# Editing an antibody Fv against ribosomal protein bS18

An arginine on a helix of the bacterial small ribosomal subunit protein bS18 meets two tryptophans and a threonine of the starting antibody Fv. The site around it mixes charged and hydrophobic side chains.

Target sequence: MGKRGSRPARRSKSENFSARKRSRLLEPTDVVDLDDIEFLRRFVTEFGKIIPARLTGVTAHQQRQIRRGVTRARNMGLLA

Starting Fv: VH: EVTLKESGPALVKPTQTLTLTCTFSGFSISSLWVSVGWIRQPPGKALEWLANINWKDKKFYNPSLKNRLTISKDTSKNQVVLTMTNMDPVDTATYYCARLHTGVLFVWGQGTMVTVSS VL: DIQMTQSPSSLSASVGDRVTITCLASEDIYFFLAWYQQKPGKAPKLLIYAIEILESGVPSRFSGSGSGTDYTLTISSLQPEDFATYYCQQYQSSSTTFGGGTKVEIK

The two are predicted to dock like this:
């Protein structure tokens, strides 16, 4: 789990864990605004799949919020 | 099937204004999260983004060119128009339009070569 | 603007070789990275977006990786039809930028 010449040697005790595998667009404490459709579209592929959290670095809670917001945005577009 | 095609003059004199039209089919510029953009490529050189217009009519311009560019759309004609003022020989390039989602250029037109010379 | 530094500018390799092309961003671009292939006289074609997601119809020998500022396109077994110039693109900012391109020549 790490990046700075790591992890093998540096993790002995004080470590440890540290460095994320992916840089984060959102901090874990950031709240996803379900009405901010410009922000939400950044997490969606052309065919409407939501980009996996392992790529985006969001928390499981944030991923669920993104999914809810995307579904709402599509429903508004689909109903029009 | 989504297609885009660029049209406009092949030759423009220095100082003139270039007007390019992107005519597309297979999608509507009014659909949620759809954008159309313009990219150029001088002969033998890298791609350079010019401008985007999205489904809400919000416009984005390359900061180094923004005082020379105007982008607009006509949803009923399935067209997006780019205007670039004060053309110079360094603006000689192939100009592409493309359909975008989230900034990614999923489908490109074939491009149109514009030469700027006396 | 976010600068994209692409390397190498050109390379030659044999059919079957593993080829690696690198892009470095001047600041963190998270997952907002795409790769395009362009053959002479043709428009660019999307290969990969969001670092590693292959566009439909793109052969599985193409793969992407990276994070933060360092990104890589890999062709696991180069084929004759892969002769082309490859471009990376950051789309993190509204002012999207492309790398300078890598021309891949088949020996």
């Amino acid at each position: 789990m790490g990046k700075r010449g790591s992890r093998p040697a540096r993790r002995s005790k004080s470590e440890n864990f540290s460095a994320r595998k992916r840089s984060r667009l959102l901090e874990p404490t950031d709240v996803v605004d379900l009405d901010d459709i410009e922000f939400l579209r950044r997490f969606v592929t052309e065919f409407g799949k939501i980009i996996p959290a392992r790529l985006t670095g969001v928390t499981a809670h944030q991923q669920r919020q993104i999914r809810r917001g995307v579904t709402r945005a599509r429903n508004m577009g689909l109903l029009a | 099937e989504v297609t885009l095609k660029e049209s406009g003059p092949a030759l423009v004199k220095p100082t003139q204004t270039l007007t390019l039209t992107c005519t597309f089919s297979g999608f509507s510029i009014s659909s949620l999260w759809v954008s159309v953009g313009w990219i150029r490529q001088p002969p033998g050189k890298a791609l350079e983004w010019l401008a985007n217009i999205n489904w809400k009519d919000k416009k984005f311009y390359n900061p180094s060119l923004k005082n020379r560019l105007t982008i607009s759309k006509d949803t009923s004609k399935n067209q997006v128009v780019l205007t670039m003022t004060n053309m110079d020989p360094v603006d000689t390039a192939t100009y592409y339009c493309a359909r975008l989602h989230t900034g990614v250029l999923f489908v490109w037109g074939q491009g149109t070569m514009v030469t700027v010379s006396s | 603007d976010i600068q994209m530094t692409q390397s190498p500018s050109s390379l030659s390799a044999s059919v079957g070789d593993r080829v690696t092309i690198t892009c470095l961003a001047s600041e963190d671009i998270y997952f907002f990275l795409a790769w395009y292939q362009q053959k002479p006289g043709k428009a660019p074609k999307l290969l990969i977006y969001a670092i590693e997601i292959l566009e439909s119809g793109v052969p599985s020998r193409f793969s992407g990786s990276g994070s933060g500022t360092d990104y890589t396109l890999t062709i696991s077994s180069l084929q004759p039809e892969d002769f082309a110039t490859y471009y990376c693109q950051q789309y993190q900012s509204s002012s999207t930028t492309f790398g300078g391109g890598t021309k891949v020549e088949i020996k």

Every gain, loss or unchanged result described here is computed rather than measured, as is every structure. Antibody residues are marked HC (heavy chain) or LC (light chain) and numbered sequentially along each chain; unmarked residues belong to the target. Each round edits the template, the best design so far.

## Round 1

HC Thr102Val changes a CDR-H3 residue that rests against Arg41. Predicted affinity increases, and the variant becomes the template. The valine touches both Arg41 and Arg42, although HC Arg99 loses its salt bridge to Glu46. A methyl in place of the hydroxyl probably suits the aliphatic stems of the two arginines.

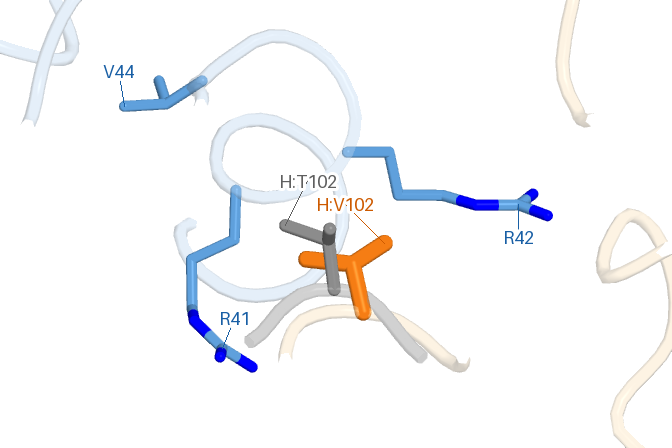
HC Thr102Val beside Arg41, Arg42 and Val44, with the old side chain gray, the new one orange and target residues blue. Each close-up shows one of several predicted models, with close polar atoms joined by dashes; the text goes by what most predictions agree on, which may be fewer bonds.

## Round 2

HC Phe106Arg + LC Asp28Thr + LC Phe31Trp alters, respectively, a contact with Glu46, a hydrogen bond to Ser23, and a ring lying against Arg42, Phe43, Ile51 and Thr56. Computed binding goes down.

HC Arg106 forms a salt bridge with Glu46, and LC Trp31 keeps similar packing while bonding to the Arg42 backbone. LC Thr28 only grazes Ser23. The lost hydrogen bond or the cost of burying a charge may outweigh the gains.

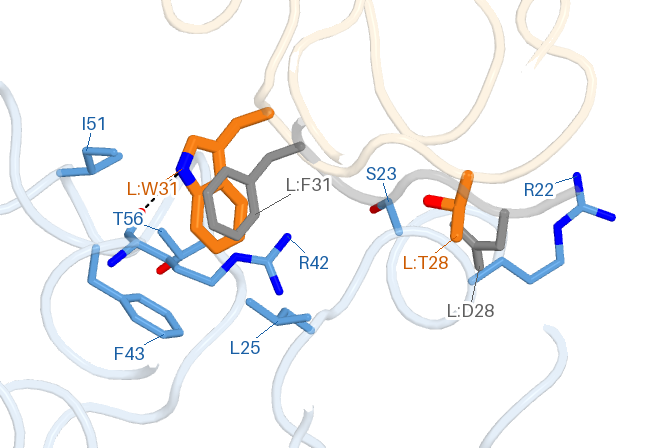
LC Phe31Trp + LC Asp28Thr with Ser23, Leu25, Arg42, Phe43, Ile51 and Thr56.

## Round 3

The edits are HC Trp33His + LC Tyr30His + LC Gln92Glu. The tryptophan contacts Ile37, Glu38, Arg41 and Leu79 and bonds to the Leu78 backbone. The tyrosine covers Ser23 through Leu25, and the glutamine's backbone bonds to Arg42. Predicted affinity decreases.

HC His33 gains a hydrogen bond to Arg41 but leaves Ile37 and Glu38. LC His30 adds a bond to the Arg24 backbone, and LC Glu92 retains the Arg42 bond. The new polar contacts may not repay the loss of aromatic surface.

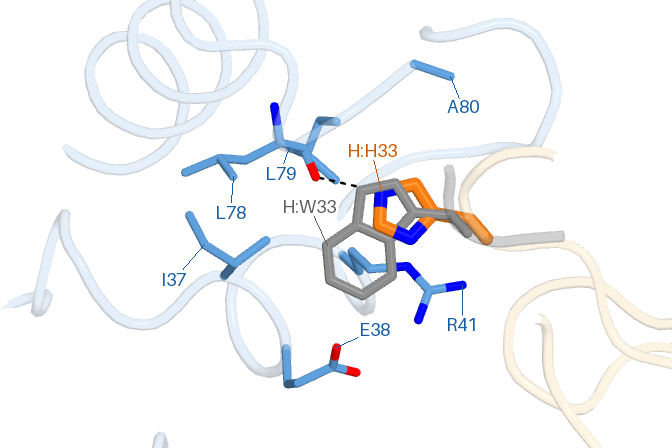
HC Trp33His among Ile37, Glu38, Arg41, Leu78 and Leu79.

## Round 4

HC Trp33Phe alone replaces the same tryptophan, which spans Ile37, Glu38, Arg41 and the target's C-terminal residues. Computed binding goes down. The phenylalanine touches Ile37, Arg41, Leu78 and Leu79, and its backbone bonds to Arg41. Losing the Leu78 hydrogen bond and the Glu38 contact is the likely cost in this template.

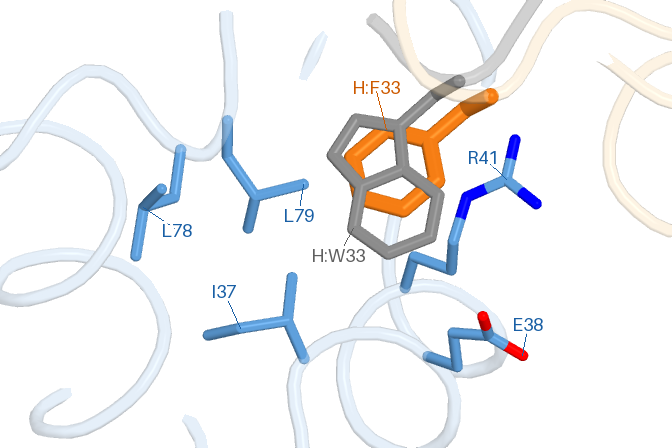
HC Trp33Phe with Ile37, Glu38, Arg41, Leu78 and Leu79.

## Round 5

This round combines HC His101Phe + HC Val102Thr + LC Phe32Leu + LC Gln92Leu. The histidine bonds to the Val44 backbone and touches Thr45 and Glu46. The other three all meet Arg42, with the valine also reaching Arg41 and the phenylalanine Leu25. The result is a decrease in predicted affinity.

HC Phe101 cannot make the Val44 bond, HC Thr102 gives up Arg42, and LC Leu32 gives up Leu25. LC Leu92 keeps its backbone bond. Together the losses probably outweigh the restored salt bridge from HC Arg99 to Glu46.

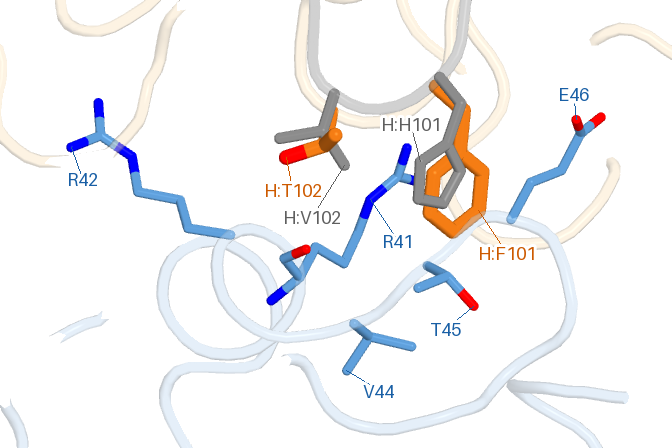
HC His101Phe + HC Val102Thr near Arg41, Arg42, Val44, Thr45 and Glu46.

## Round 6

In HC Val102Leu + LC Tyr49Met + LC Glu52Arg, the outgoing valine touches Arg41 and Arg42, the framework tyrosine touches Thr45, and the glutamate pairs with Arg54. Computed binding goes down sharply. The variant cannot be placed reliably on the target, so its contacts are unknown. Repulsion between LC Arg52 and Arg54 is one plausible contributor.

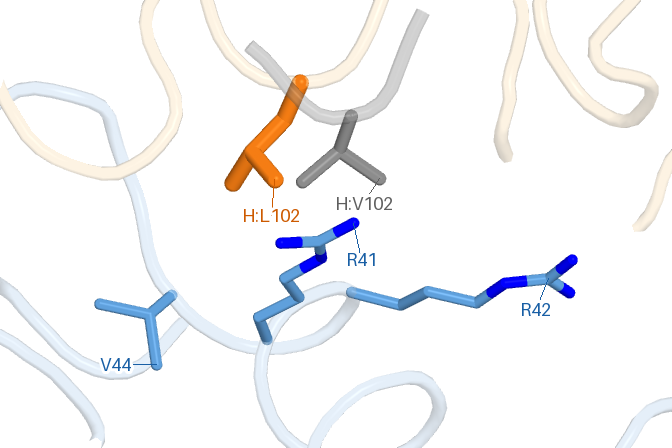
HC Val102Leu with Arg41, Arg42 and Val44.

## Round 7

LC Phe31Met + LC Ile53Thr + LC Tyr91Arg edits each light-chain CDR. The phenylalanine meets Arg42, Phe43, Ile51 and Thr56, the isoleucine meets Ile51 and Leu55, and the tyrosine brushes Arg42. Predicted affinity decreases greatly. No dependable complex emerges, but weaker hydrophobic packing around Ile51 and a positive charge near Arg42 could both contribute.

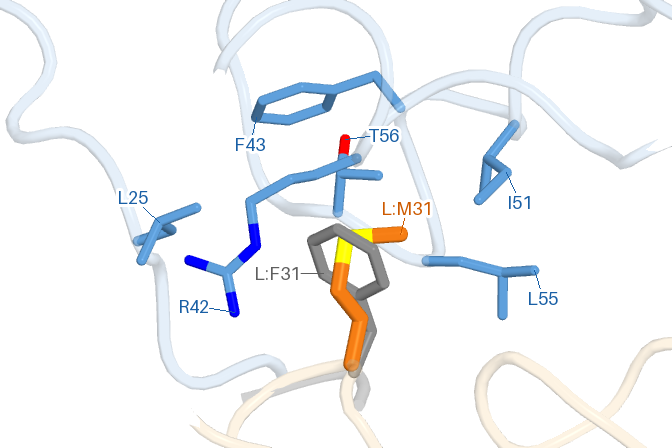
LC Phe31Met, overlaid on the template's pose, with Leu25, Arg42, Phe43, Ile51 and Thr56.

## Round 8

LC Tyr49Lys replaces the framework ring lying against Thr45. Computed binding goes down steeply. The binding geometry is uncertain, so contacts offer no explanation, but this single edit shows that a framework position can matter. A flexible, charged chain may be a poor substitute for the flat ring.

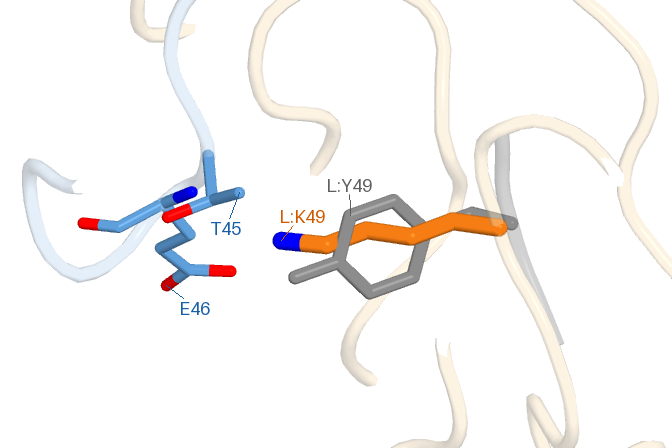
LC Tyr49Lys, overlaid on the template's pose, beside Thr45 and Glu46.

## Round 9

The edits are HC Trp33Phe + HC Ser35Asp + HC Trp55Tyr + LC Tyr30Phe. HC Trp33 spans the Arg41 helix, Leu78 and Leu79, while HC Ser35 and HC Trp55 have no stable contact in the template. LC Tyr30 covers Ser23 through Leu25. Predicted affinity increases, and all four edits enter the template.

HC Asp35 forms a salt bridge with Arg41, and HC Tyr55 leans on the same arginine. HC Phe33 lies against Leu78, Leu79 and Ala80, and LC Phe30 preserves the earlier packing. Since HC Trp33Phe is unfavorable alone, the new partners for Arg41 may compensate for it, though none is tested separately.

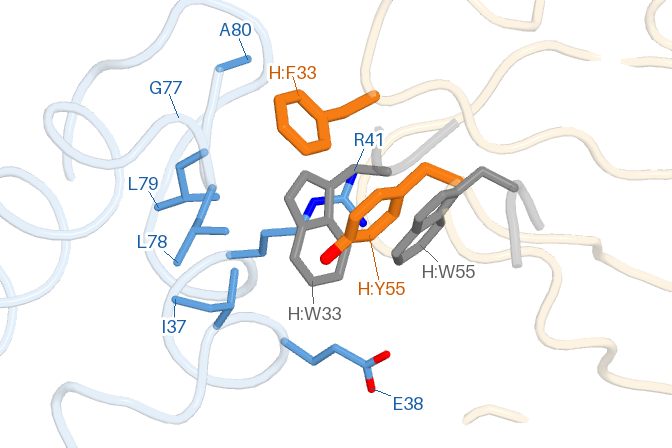
HC Trp33Phe + HC Trp55Tyr with Glu38, Arg41, Leu78, Leu79 and Ala80.

## Round 10

HC Phe106Arg + LC Phe30Gln + LC Phe31Ile replaces three rings. The first touches Glu46, the second Ser23 through Leu25, and the third Leu25, Phe43, Ile51 and Thr56. A large decrease in predicted affinity follows.

HC Arg106 again pairs with Glu46, and LC Gln30 bonds to the Arg24 backbone. LC Ile31 picks up Leu55 but loses Phe43 and Thr56. The added polar bonds seem unable to replace aromatic packing.

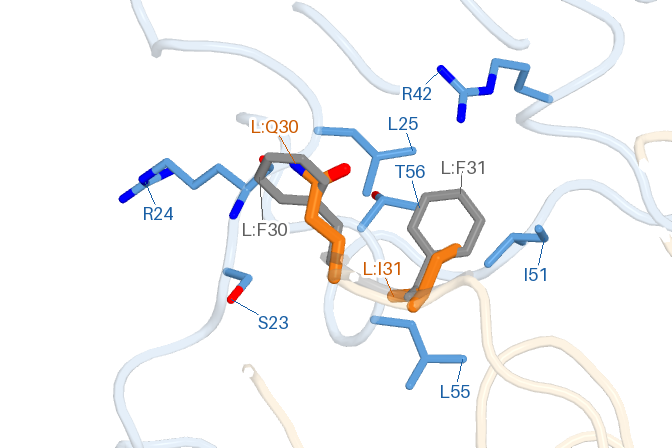
LC Phe31Ile + LC Phe30Gln with Ser23, Arg24, Leu25, Ile51, Leu55 and Thr56.

## Round 11

HC Leu105Pro + HC Phe106Thr + LC Gln92Phe changes a leucine without lasting target contact, the ring against Glu46, and the glutamine whose backbone bonds to Arg42. Computed binding goes up, making this the new template.

The edited positions keep their contacts. Elsewhere, LC Tyr49 bonds to the Glu46 backbone, the LC Tyr91 backbone bonds to Arg42, and HC Tyr55 reaches Glu38. The benefit may therefore be indirect, through better seating of the loops.

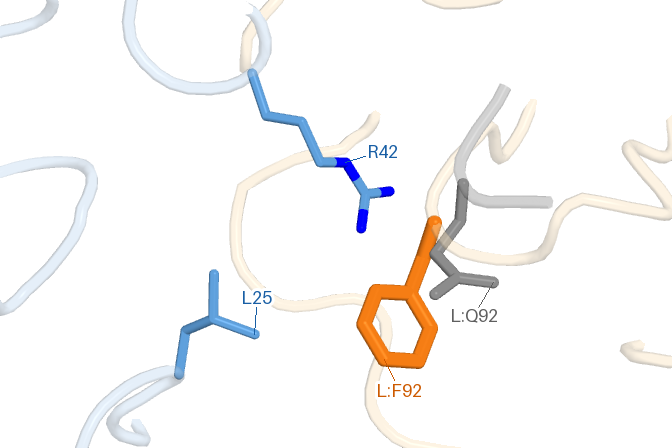
LC Gln92Phe near Leu25 and Arg42.

## Round 12

LC Phe32Tyr adds a hydroxyl to the ring touching Leu25 and Arg42. Predicted affinity decreases sharply. The tyrosine keeps both neighbors, but the Fv shifts. Hydrogen bonds from HC Asn54 to Glu38, LC Tyr49 to Glu46 and LC Tyr91 to Arg42 disappear, while HC Tyr55 gains one to Glu38. The template's pose apparently cannot accommodate the hydroxyl.

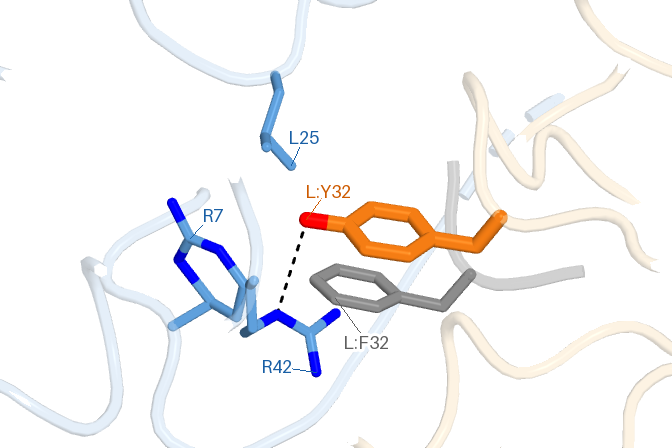
LC Phe32Tyr with Arg7, Leu25 and Arg42.

## Round 13

HC Thr106Tyr + LC Phe30Trp + LC Phe31Trp + LC Phe32Tyr enlarges the residue against Glu46 and the three CDR-L1 rings around Leu25. Computed binding goes down by a wide margin. No trustworthy pose is available. Crowding is plausible, although LC Phe32Tyr might account for the loss by itself.

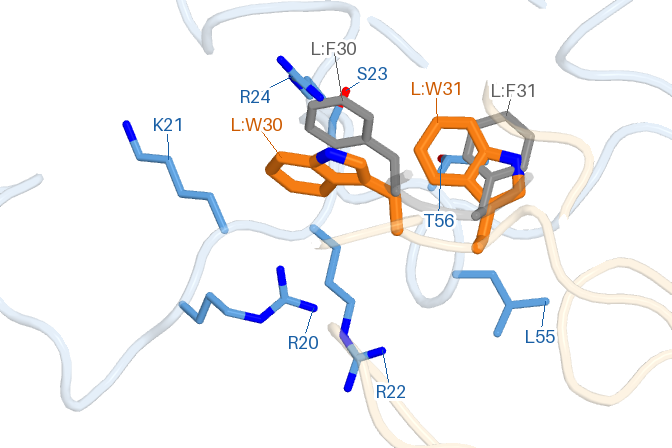
LC Phe31Trp + LC Phe30Trp with Arg20 through Arg24, Leu55 and Thr56.

## Round 14

HC Phe33Met + HC Asn54Thr + HC Tyr55Phe alters, respectively, packing against Leu78 through Ala80, a hydrogen bond to Glu38, and a ring on Glu38 and Arg41. Predicted affinity is essentially unchanged, and the template stays.

HC Met33 touches Leu79 and Arg41, bonding to the latter through its backbone. HC Thr54 loses Glu38, while HC Phe55 keeps the ring's contacts. This region seems tolerant, though gains and losses may cancel.

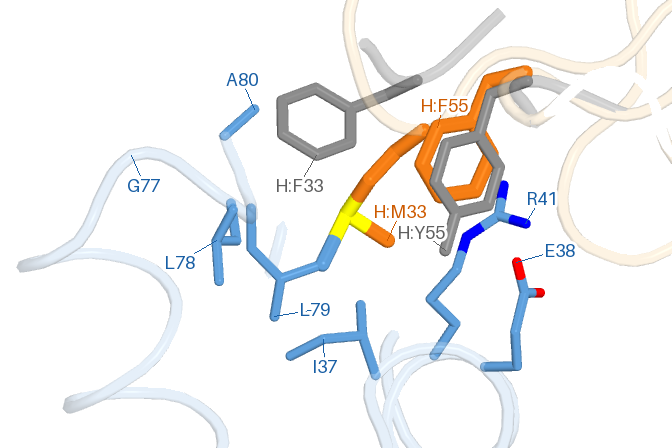
HC Phe33Met + HC Tyr55Phe with Glu38, Arg41, Leu78, Leu79 and Ala80.

## Round 15

HC Asp35Gln + LC Asp28Glu + LC Phe31Ile replaces the salt-bridge partner of Arg41, an aspartate that skims Ser23, and the ring against Leu25, Phe43, Ile51 and Thr56. Computed binding goes down drastically. Without a reliable pose the cause is uncertain, but the missing charge pair and the missing ring are both candidates.

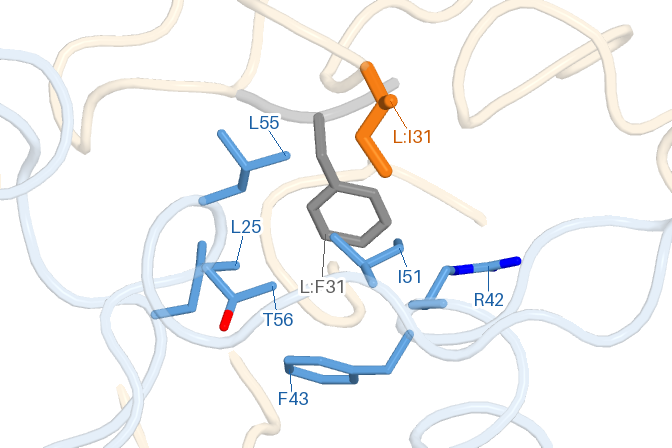
LC Phe31Ile among Leu25, Phe43, Ile51, Leu55 and Thr56.

## The final design

The best design is the template from round 11. It carries HC Trp33Phe + HC Ser35Asp + HC Trp55Tyr + HC Thr102Val + HC Leu105Pro + HC Phe106Thr + LC Tyr30Phe + LC Gln92Phe. Its predicted affinity is far above that of the starting Fv, and its interface is modelled with moderate confidence.

Final Fv: VH: EVTLKESGPALVKPTQTLTLTCTFSGFSISSLFVDVGWIRQPPGKALEWLANINYKDKKFYNPSLKNRLTISKDTSKNQVVLTMTNMDPVDTATYYCARLHVGVPTVWGQGTMVTVSS VL: DIQMTQSPSSLSASVGDRVTITCLASEDIFFFLAWYQQKPGKAPKLLIYAIEILESGVPSRFSGSGSGTDYTLTISSLQPEDFATYYCQQYFSSSTTFGGGTKVEIK

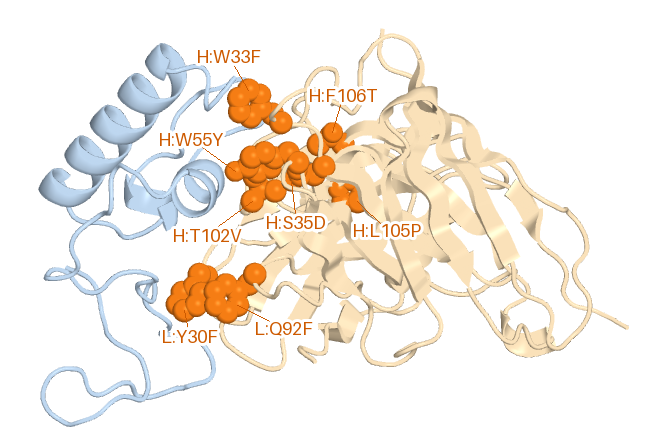
The whole final complex, with the target pale blue, the Fv pale orange and side chains that differ from the start as orange spheres.

## What bS18 wants from a binder

The predictions favor surrounding Arg41 and Arg42 with both polar and nonpolar partners. An aspartate at HC 35 supplies the opposite charge, the backbones of LC 91 and LC 92 supply hydrogen bonds, and a ring at HC 55 and valine at HC 102 supply packing. Of the retained edits, only the valine shows a benefit in isolation.

They also favor phenylalanines at LC 30, LC 31 and LC 32 around Leu25 and the hydrophobic patch at Phe43 and Ile51. The best models retain HC His101 and LC Tyr49 to bond to the backbone of the Val44 to Glu46 loop, and LC Glu52 to pair with Arg54.

The clearest things to avoid are tyrosine at LC 32 and lysine at LC 49. Every variant that replaces LC Phe31 or introduces an arginine also has lower predicted affinity, even when a new salt bridge forms, although those edits always come with others.